# Design review: a minibinder for an antitoxin Panacea domain

The target was the antitoxin SocA-like Panacea domain-containing protein.

Target sequence: MKEITPLIVANWFLTKESMTPKKVQKLVYYAYSWYLTLMNEKVDDLKNKLFDEKIKAWVHEPAIPMLYNEFKEHKYNSIPKINDFNELEYFNLDTIDILNQVWDEYGHYSANQLESITHQEDPWIKARKGFGPLDSCNAVISDKEIFSYYIKQMKNN

Starting binder sequence: MDDFTPEELQIAEDTIGPPVMEKMSYEEKLAYHNSVPNSFKPDYSDEDGFYGRLRKWYDRKYL

Predicted complex (target, then binder):
């Protein structure tokens, strides 16, 4: 199977529908975050990661700089839907199950709704500690904070 | 290379922010921040909902 990058994950979501770069960023964040949560057992041993690129606590959402660079020409306009994508080149069945769960839950929210959700969750909030609400921030969102937050949310409901 | 200058980071954040953000005053940006980022939160308390389905998926994998 070929290497998984944030762009590969973004393209998987774009097979489902056309969407803005703002929405793609958040869906890729949730794909990474739930993969990290579901594919690991211990916060001190987080070896199973969907990709190696770091996610930053940008002012409006968790964001991956390489995806920004890839899609920046679109600005706030929708990126076209992708019609040719072979998911089995990149993803095993467990990964596809996780991506489908992420899409089924988050795919129907608007980019603004997803902004609201991410701004109320600990991984983004804690990475921004010491920054004002409008301050630019390039701090890395911690894998340990991601795992700790979502495993607790999932298990306490 | 994730090292944006402050100007590049501001441009990047505004590019994938809300439409017309680059045209907003500071006060308009602050009003946006106080309204949109807290405007919506899903109710995940349903055992048959998203968190419940993921918990079942997780349990099957590790049991």
């Amino acid at each position: 199977m070929k290497e998984i990058t944030p762009l590969i994950v973004a393209n998987w979501f774009l097979t489902k529908e056309s969407m803005t770069p703002k929405k793609v960023q958040k869906l890729v964040y949730y794909a990474y975050s739930w993969y990290l949560t579901l594919m690991n057992e211990k916060v001190d041993d987080l070896k199973n990661k969907l990709f190696d690129e770091k996610i930053k606590a940008w002012v409006h959402e968790p964001a991956i700089p390489m995806l920004y660079n890839e899609f920046k020409e679109h600005k706030y306009n929708s990126i076209p839907k992708i019609n040719d994508f072979n998911e089995l080149e990149y993803f095993n069945l467990d990964t596809i199950d996780i991506l489908n769960q992420v899409w089924d839950e988050y795919g129907h929210y608007s980019a603004n709704q997803l902004e609201s959700i991410t701004h109320q969750e600990d991984p983004w909030i804690k990475a921004r500690k010491g920054f004002g609400p409008l301050d630019s921030c390039n701090a890395v969102i911690s894998d340990k904070e991601i795992f700790s937050y979502y495993i607790k949310q999932m298990k306490n409901n | 290379m994730d090292d944006f200058t402050p100007e590049e980071l501001q441009i990047a954040e505004d590019t994938i922010g809300p439409p017309v953000m680059e045209k907003m005053s500071y006060e308009e940006k602050l009003a946006y921040h106080n309204s949109v980022p807290n405007s919506f939160k899903p109710d995940y308390s349903d055992e048959d909902g998203f968190y419940g389905r993921l918990r079942k998926w997780y349990d099957r994998k590790y049991l």

All structures and outcomes came from a prediction model and its scoring of the interface, and none was confirmed by experiment.

## 1. Position 13

Glutamine in place of the binder's Glu13 scored about level with the starting design, which remained the baseline. In helix 1, glutamine kept the contacts with target Trp58, Val59 and Ser136, including a hydrogen bond to the Val59 backbone. Hydrogen bonds to target Ser136 and Cys137 were lost at little apparent cost.

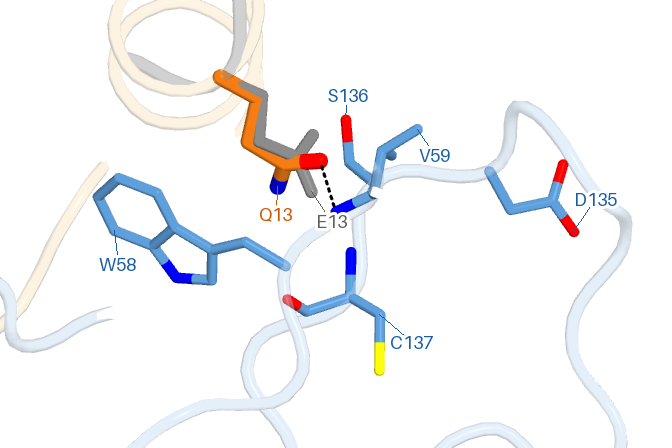
Glutamine (orange) in place of Glu13 (gray), with target residues including Trp58, Val59, Ser136 and Cys137 in blue. Throughout, dashed lines are the polar contacts of just the one model drawn; a bond that most other predictions lack is treated as absent in the text.

## 2. Positions 58 and 62

Glycine in place of Tyr58, with glutamine in place of Tyr62, was far inferior by the score. In helix 3, Tyr58 had rested against target Leu38, Ile151, Met154 and Lys155, and both tyrosines had hydrogen-bonded to the target backbone. The model could no longer place the binder reliably. Lost aromatic packing was a plausible cause, though this candidate did not separate the substitutions.

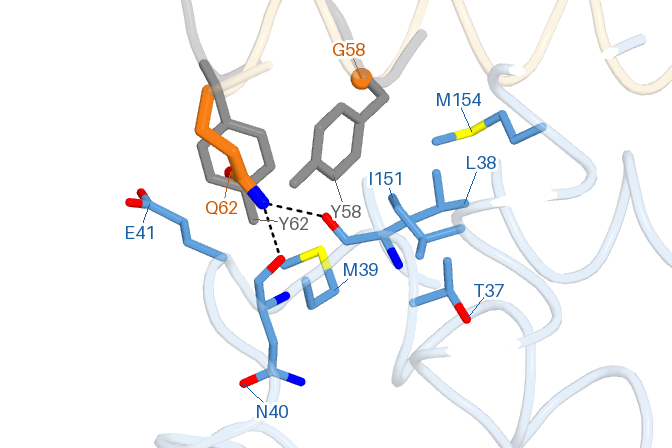
Glycine and glutamine in place of Tyr58 and Tyr62, with target Leu38, Asn40, Glu41 and Met154.

## 3. Position 54

Tyrosine in place of Leu54 made the candidate much less likely to bind, by the model. This helix 3 leucine had nestled among target Trp34, Leu38, Gln101 and Met154. No dependable binding arrangement emerged with tyrosine, whose rigid ring may have been too bulky for this mostly nonpolar site.

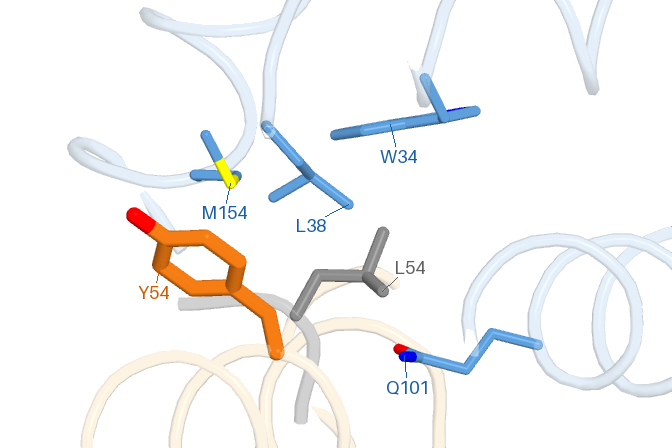
Tyrosine in place of Leu54, with target Trp34, Leu38, Gln101 and Met154.

## 4. Position 16

Glutamine in place of Ile16 was computed to be roughly neutral. The helix 1 side chain stayed against target Trp58 and Glu61, left Gln25 and formed a hydrogen bond to the Lys22 backbone. That bond may have offset the loss of nonpolar surface.

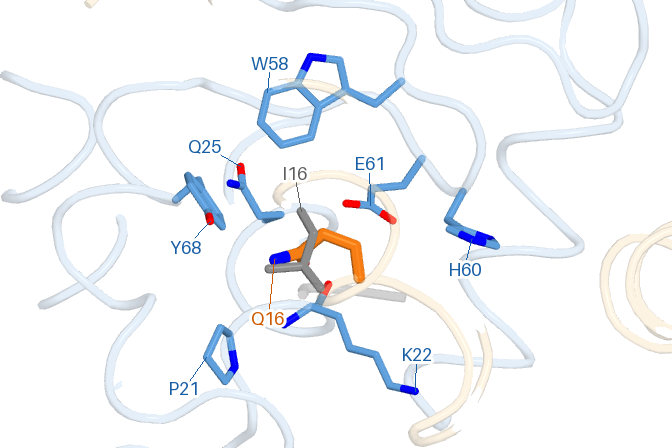
Glutamine in place of Ile16, with target Lys22, Gln25, Trp58 and Glu61.

## 5. Position 15

With methionine in place of Thr15, the score hardly moved. The longer side chain reached from helix 1 to target Lys72 while still meeting Tyr68 and Lys75, but the added contact brought no evident benefit.

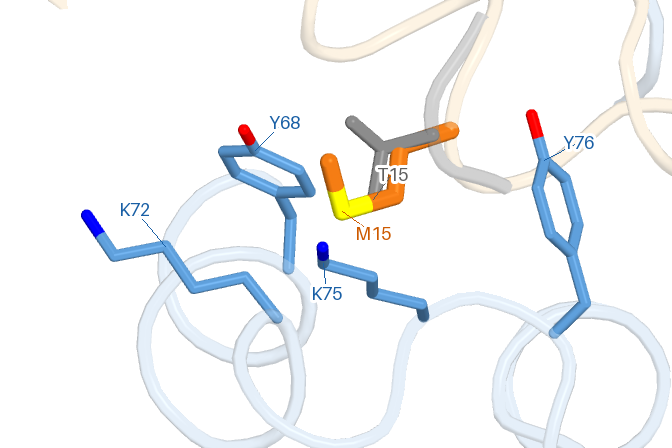
Methionine in place of Thr15, with target Tyr68, Lys72 and Lys75.

## 6. Position 62

Asparagine in place of Tyr62 left the candidate about as likely to bind, by the model. At the end of helix 3, asparagine only grazed target Glu41 and lost the hydrogen bonds to the backbone of Leu38, Met39 and Asn40. These bonds seemed dispensable, which pointed tentatively to position 58 as the problem in candidate 2.

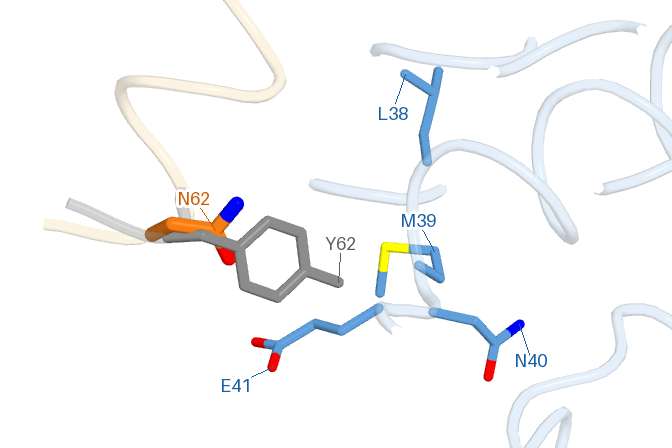
Asparagine in place of Tyr62, with target Leu38, Met39, Asn40 and Glu41.

## 7. Position 37

Threonine in place of Pro37 was superior by the score and became the baseline. This helix 2 position kept its backbone hydrogen bond to target Ser116, and threonine hydrogen-bonded to target His119, which proline had merely leaned against. The backbone of binder Val36 also gained a bond to Ser116. The new hydroxyl and a less constrained backbone may both have helped.

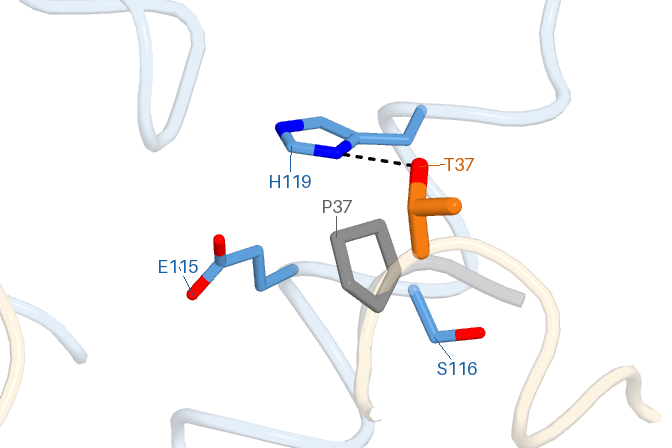
Threonine in place of Pro37, with target Glu115, Ser116 and His119.

## 8. Position 44

Valine in place of Tyr44 was computed to be unfavorable. From the loop before helix 3, tyrosine had lain against target Glu105 and hydrogen-bonded to it. Valine only brushed target Asn157, probably lacking both the reach and the hydroxyl to engage the glutamate.

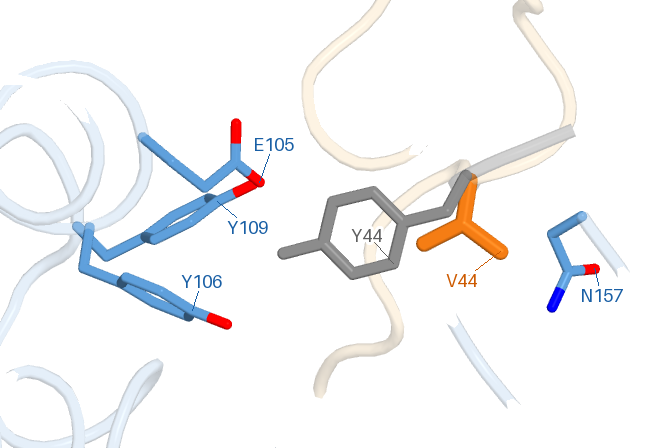
Valine in place of Tyr44, with target Glu105, Tyr106, Tyr109 and Asn157.

## 9. Position 16

Leucine in place of Ile16 made binding more likely, by the model, and was carried forward. It retained contact with target Trp58 and Glu61, exchanged Tyr68 for Pro21 and Gln25, and bonded to Lys22 through its backbone. Binder Glu13 and Thr37 gained hydrogen bonds to target Cys137 and Gln120, respectively. Branching farther from the backbone may have allowed a better fit.

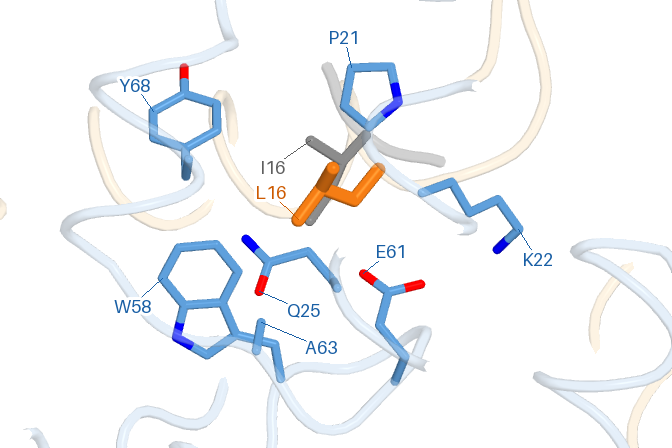
Leucine in place of Ile16, with target Pro21, Lys22, Gln25, Trp58 and Glu61.

## 10. Positions 13 and 58

Aspartate in place of Glu13, with phenylalanine in place of Tyr58, roughly matched the baseline and was not kept. Aspartate still reached target Val59 and Ser136. Phenylalanine preserved the ring's contacts but lost the hydrogen bond to target Asn40, suggesting that the ring mattered more than the hydroxyl.

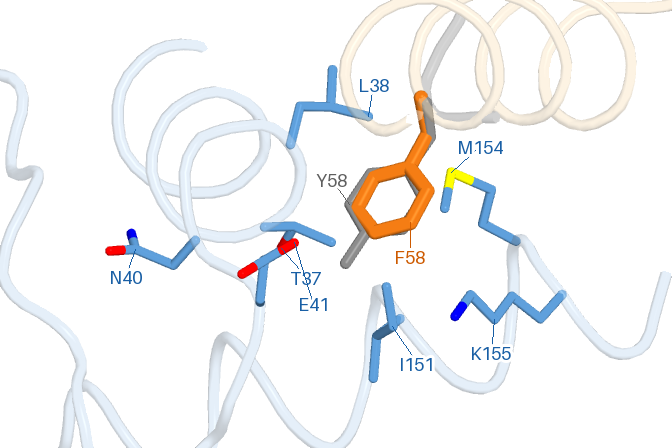
Phenylalanine in place of Tyr58, with target Leu38, Asn40, Ile151, Met154 and Lys155.

## 11. Positions 20 and 21

Glycine in place of Val20, with serine in place of Met21, was computed to be favorable, and both entered the baseline. In the loop after helix 1, position 20 still only skimmed target Tyr76, while serine gave up methionine's contact with target His60. The backbone of binder Glu13 now bonded to that histidine, and Leu16 regained target Tyr68. A more flexible loop may have let helix 1 resettle, but neither substitution was tested alone.

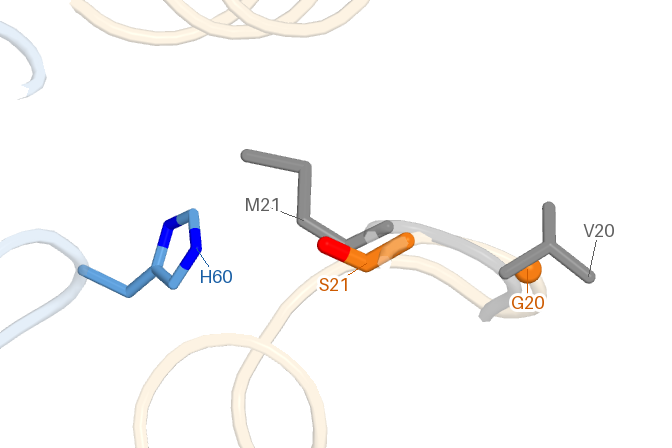
Glycine and serine in place of Val20 and Met21, with target His60.

## 12. Position 19

Glycine in place of Pro19 was markedly inferior by the score. This loop position lost its contact with target Tyr76, and the binder's N-terminal region shifted: Phe4 left target Trp58, Pro65 and Tyr68 as binder Pro6 and Glu7 moved in. Proline's rigidity probably helped position helix 1.

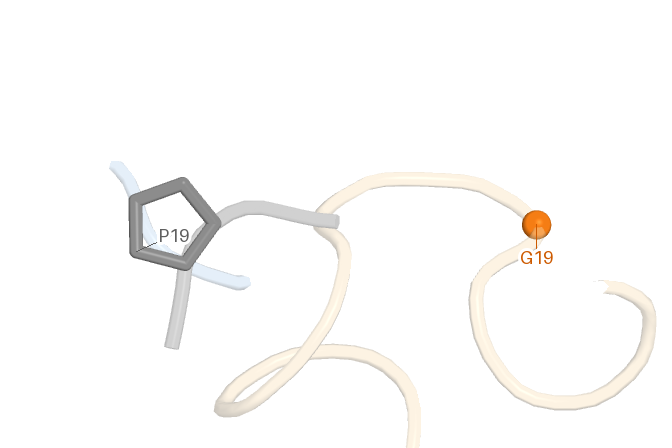
Glycine in place of Pro19, with the previous binder superimposed on the new pose.

## 13. Position 13

Glutamine in place of Glu13, on the current baseline, made little difference to the score and was not retained. It kept the hydrogen bond to target Ser136, added one to the Val59 backbone and touched Trp58. As in candidate 1, the negative charge appeared unnecessary.

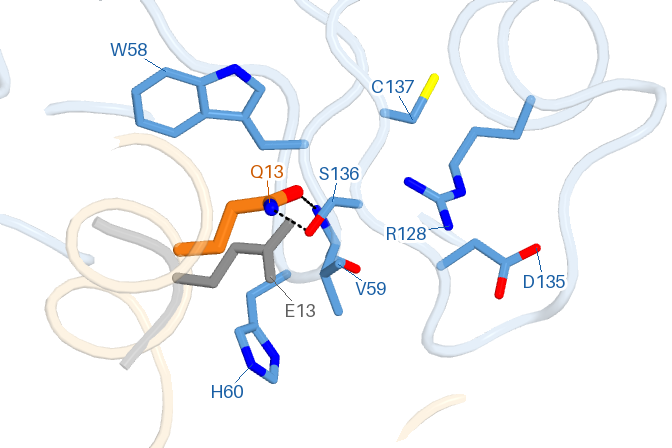
Glutamine in place of Glu13, with target Trp58, Val59, His60 and Ser136.

## 14. Positions 11 and 38

Valine in place of Ile11, with lysine in place of Asn38, was computed to be about neutral, so the baseline stood. Position 11 in helix 1 stayed at the fringe of target Tyr68. In the loop after helix 2, Lys38 settled against target Gln120 as binder Lys41 left it, perhaps an even trade.

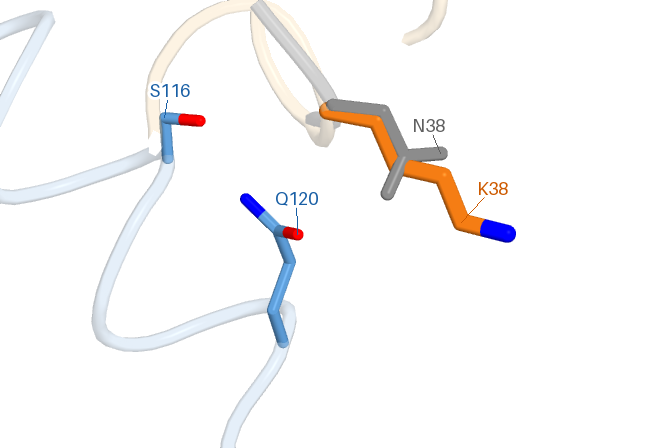
Lysine in place of Asn38, with target Ser116 and Gln120.

## 15. Positions 54 and 61

Glutamate in place of Leu54, with histidine in place of Lys61, scored about the same and was not adopted. In an altered pose, Glu54 lay outside leucine's nonpolar site, touching target Lys155 and hydrogen-bonding to Asn156. Histidine lost lysine's salt bridge to target Asp94. Rearrangement of helix 3 may have compensated, so the result did not show that the original site accepted a charge.

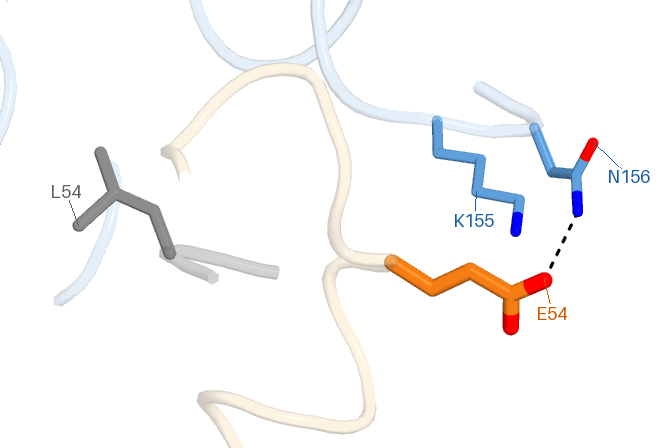
Glutamate in place of Leu54, with target Lys155 and Asn156 and the previous binder superimposed on the new pose.

## 16. Position 17

With aspartate in place of Gly17, the candidate was less likely to bind, by the model. Just past helix 1, where glycine had made little contact, aspartate formed a salt bridge with target Lys22 but approached the like-charged Glu115. Binder Leu16 also lost its bond to Lys22 and its contact with target Trp58. Repulsion and local disruption probably outweighed the new ion pair.

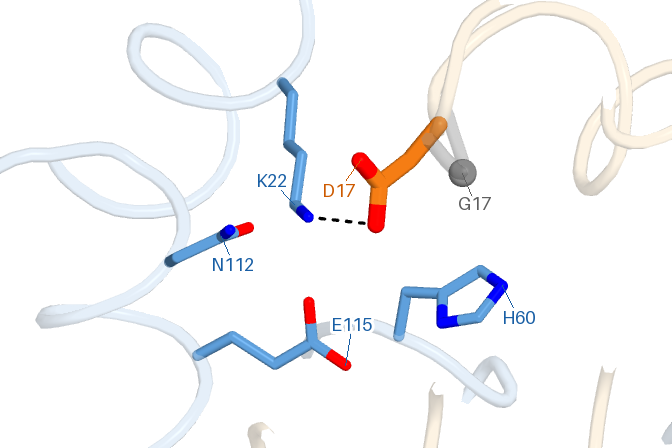
Aspartate in place of Gly17, with target Lys22, His60 and Glu115.

## 17. Position 13

Lysine in place of Glu13 was inferior by the score. It stayed beside target Val59 and bonded to the Leu134 backbone, but lost the hydrogen bonds to Ser136 and His60. Since glutamine had been tolerated without those bonds in candidate 1, lysine's length or positive charge seemed the likelier cause.

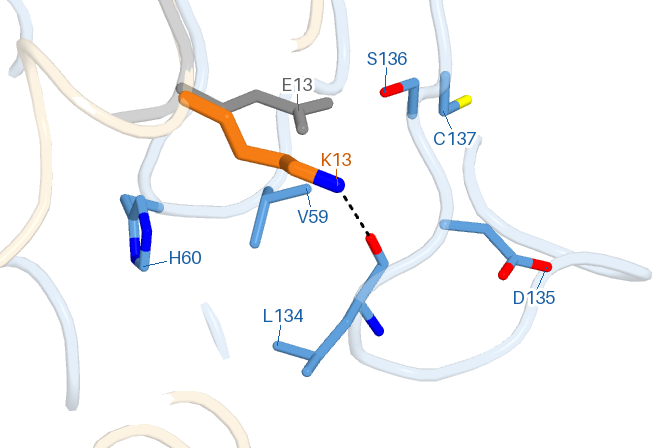
Lysine in place of Glu13, with target Val59, His60, Leu134 and Ser136.

## 18. Positions 44 and 51

Histidine in place of Tyr44, with lysine in place of Tyr51, was computed to be strongly unfavorable. Histidine lost target Glu105 and found no stable partner. In helix 3, lysine kept target Gln153 and Met154 but lost Trp34 and Asn157. Candidate 8 suggested a cost at position 44, while the share due to position 51 remained unknown.

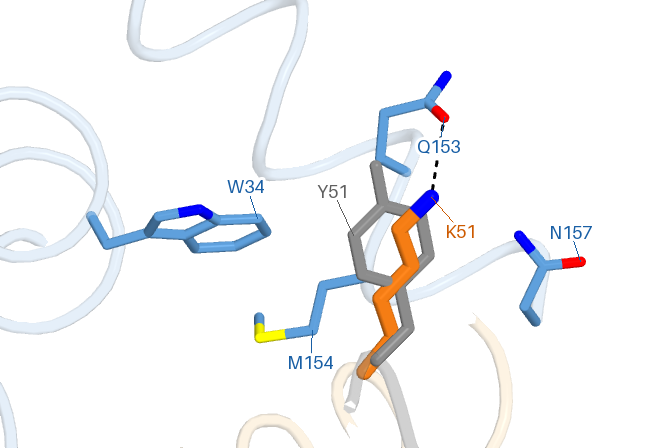
Lysine in place of Tyr51, with target Trp34, Gln153, Met154 and Asn157.

## 19. Positions 37 and 54

Leucine in place of Thr37, with tyrosine in place of Leu54, made binding far less likely, by the model. Position 37 lost its hydrogen bonds to target His119 and Gln120. Tyrosine occupied the same site as Leu54, but binder Tyr44 came away from target Glu105. Together with candidate 3, this suggested that the ring was costly to accommodate, although both substitutions could have contributed.

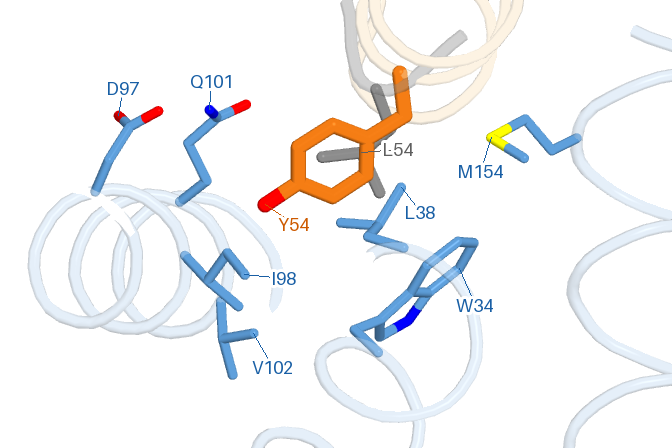
Tyrosine in place of Leu54, with target Trp34, Leu38, Gln101 and Met154.

## The best design

Candidate 11 was the best overall, far superior to the start by the score and with a confidently predicted interface. It carried leucine in place of Ile16, glycine in place of Val20, serine in place of Met21 and threonine in place of Pro37.

Final binder sequence: MDDFTPEELQIAEDTLGPPGSEKMSYEEKLAYHNSVTNSFKPDYSDEDGFYGRLRKWYDRKYL

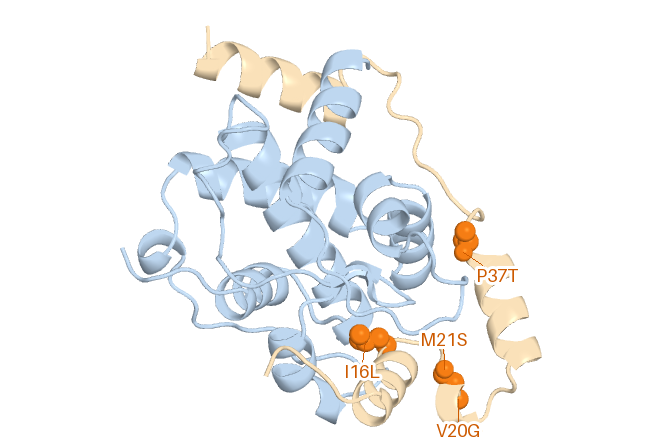
The final complex, with the target in pale blue, the binder in pale orange and side chains that differ from the start as orange spheres.

## What the predictions favored

Around target Trp58 and Tyr68, the predictions favored nonpolar cover, supplied by binder Phe4, Leu9, Ala12 and Leu16, with leucine preferred to isoleucine at 16. Position 13 accepted glutamate, glutamine or, in a paired change, aspartate. The following loop did best with Gly17 and Pro19 retained and small residues at 20 and 21.

Along target Ser116, His119 and Gln120, the model favored hydrogen bonds from the binder's backbone and a small hydroxyl-bearing side chain at 37. Of the residues tried at binder position 44, only tyrosine engaged target Glu105.

The nonpolar surface around target Trp34, Leu38 and Met154 was covered by binder Phe50, Tyr51, Leu54, Trp57 and Tyr58, although Phe50 and Trp57 were never varied. Leucine appeared to suit position 54 and an aromatic ring position 58, whereas Tyr62 was replaceable by asparagine.

The predictions argued against lysine at 13, aspartate at 17, glycine at 19, valine at 44 and tyrosine at 54. Paired substitutions also cautioned, less conclusively, against removing the rings at 51 and 58.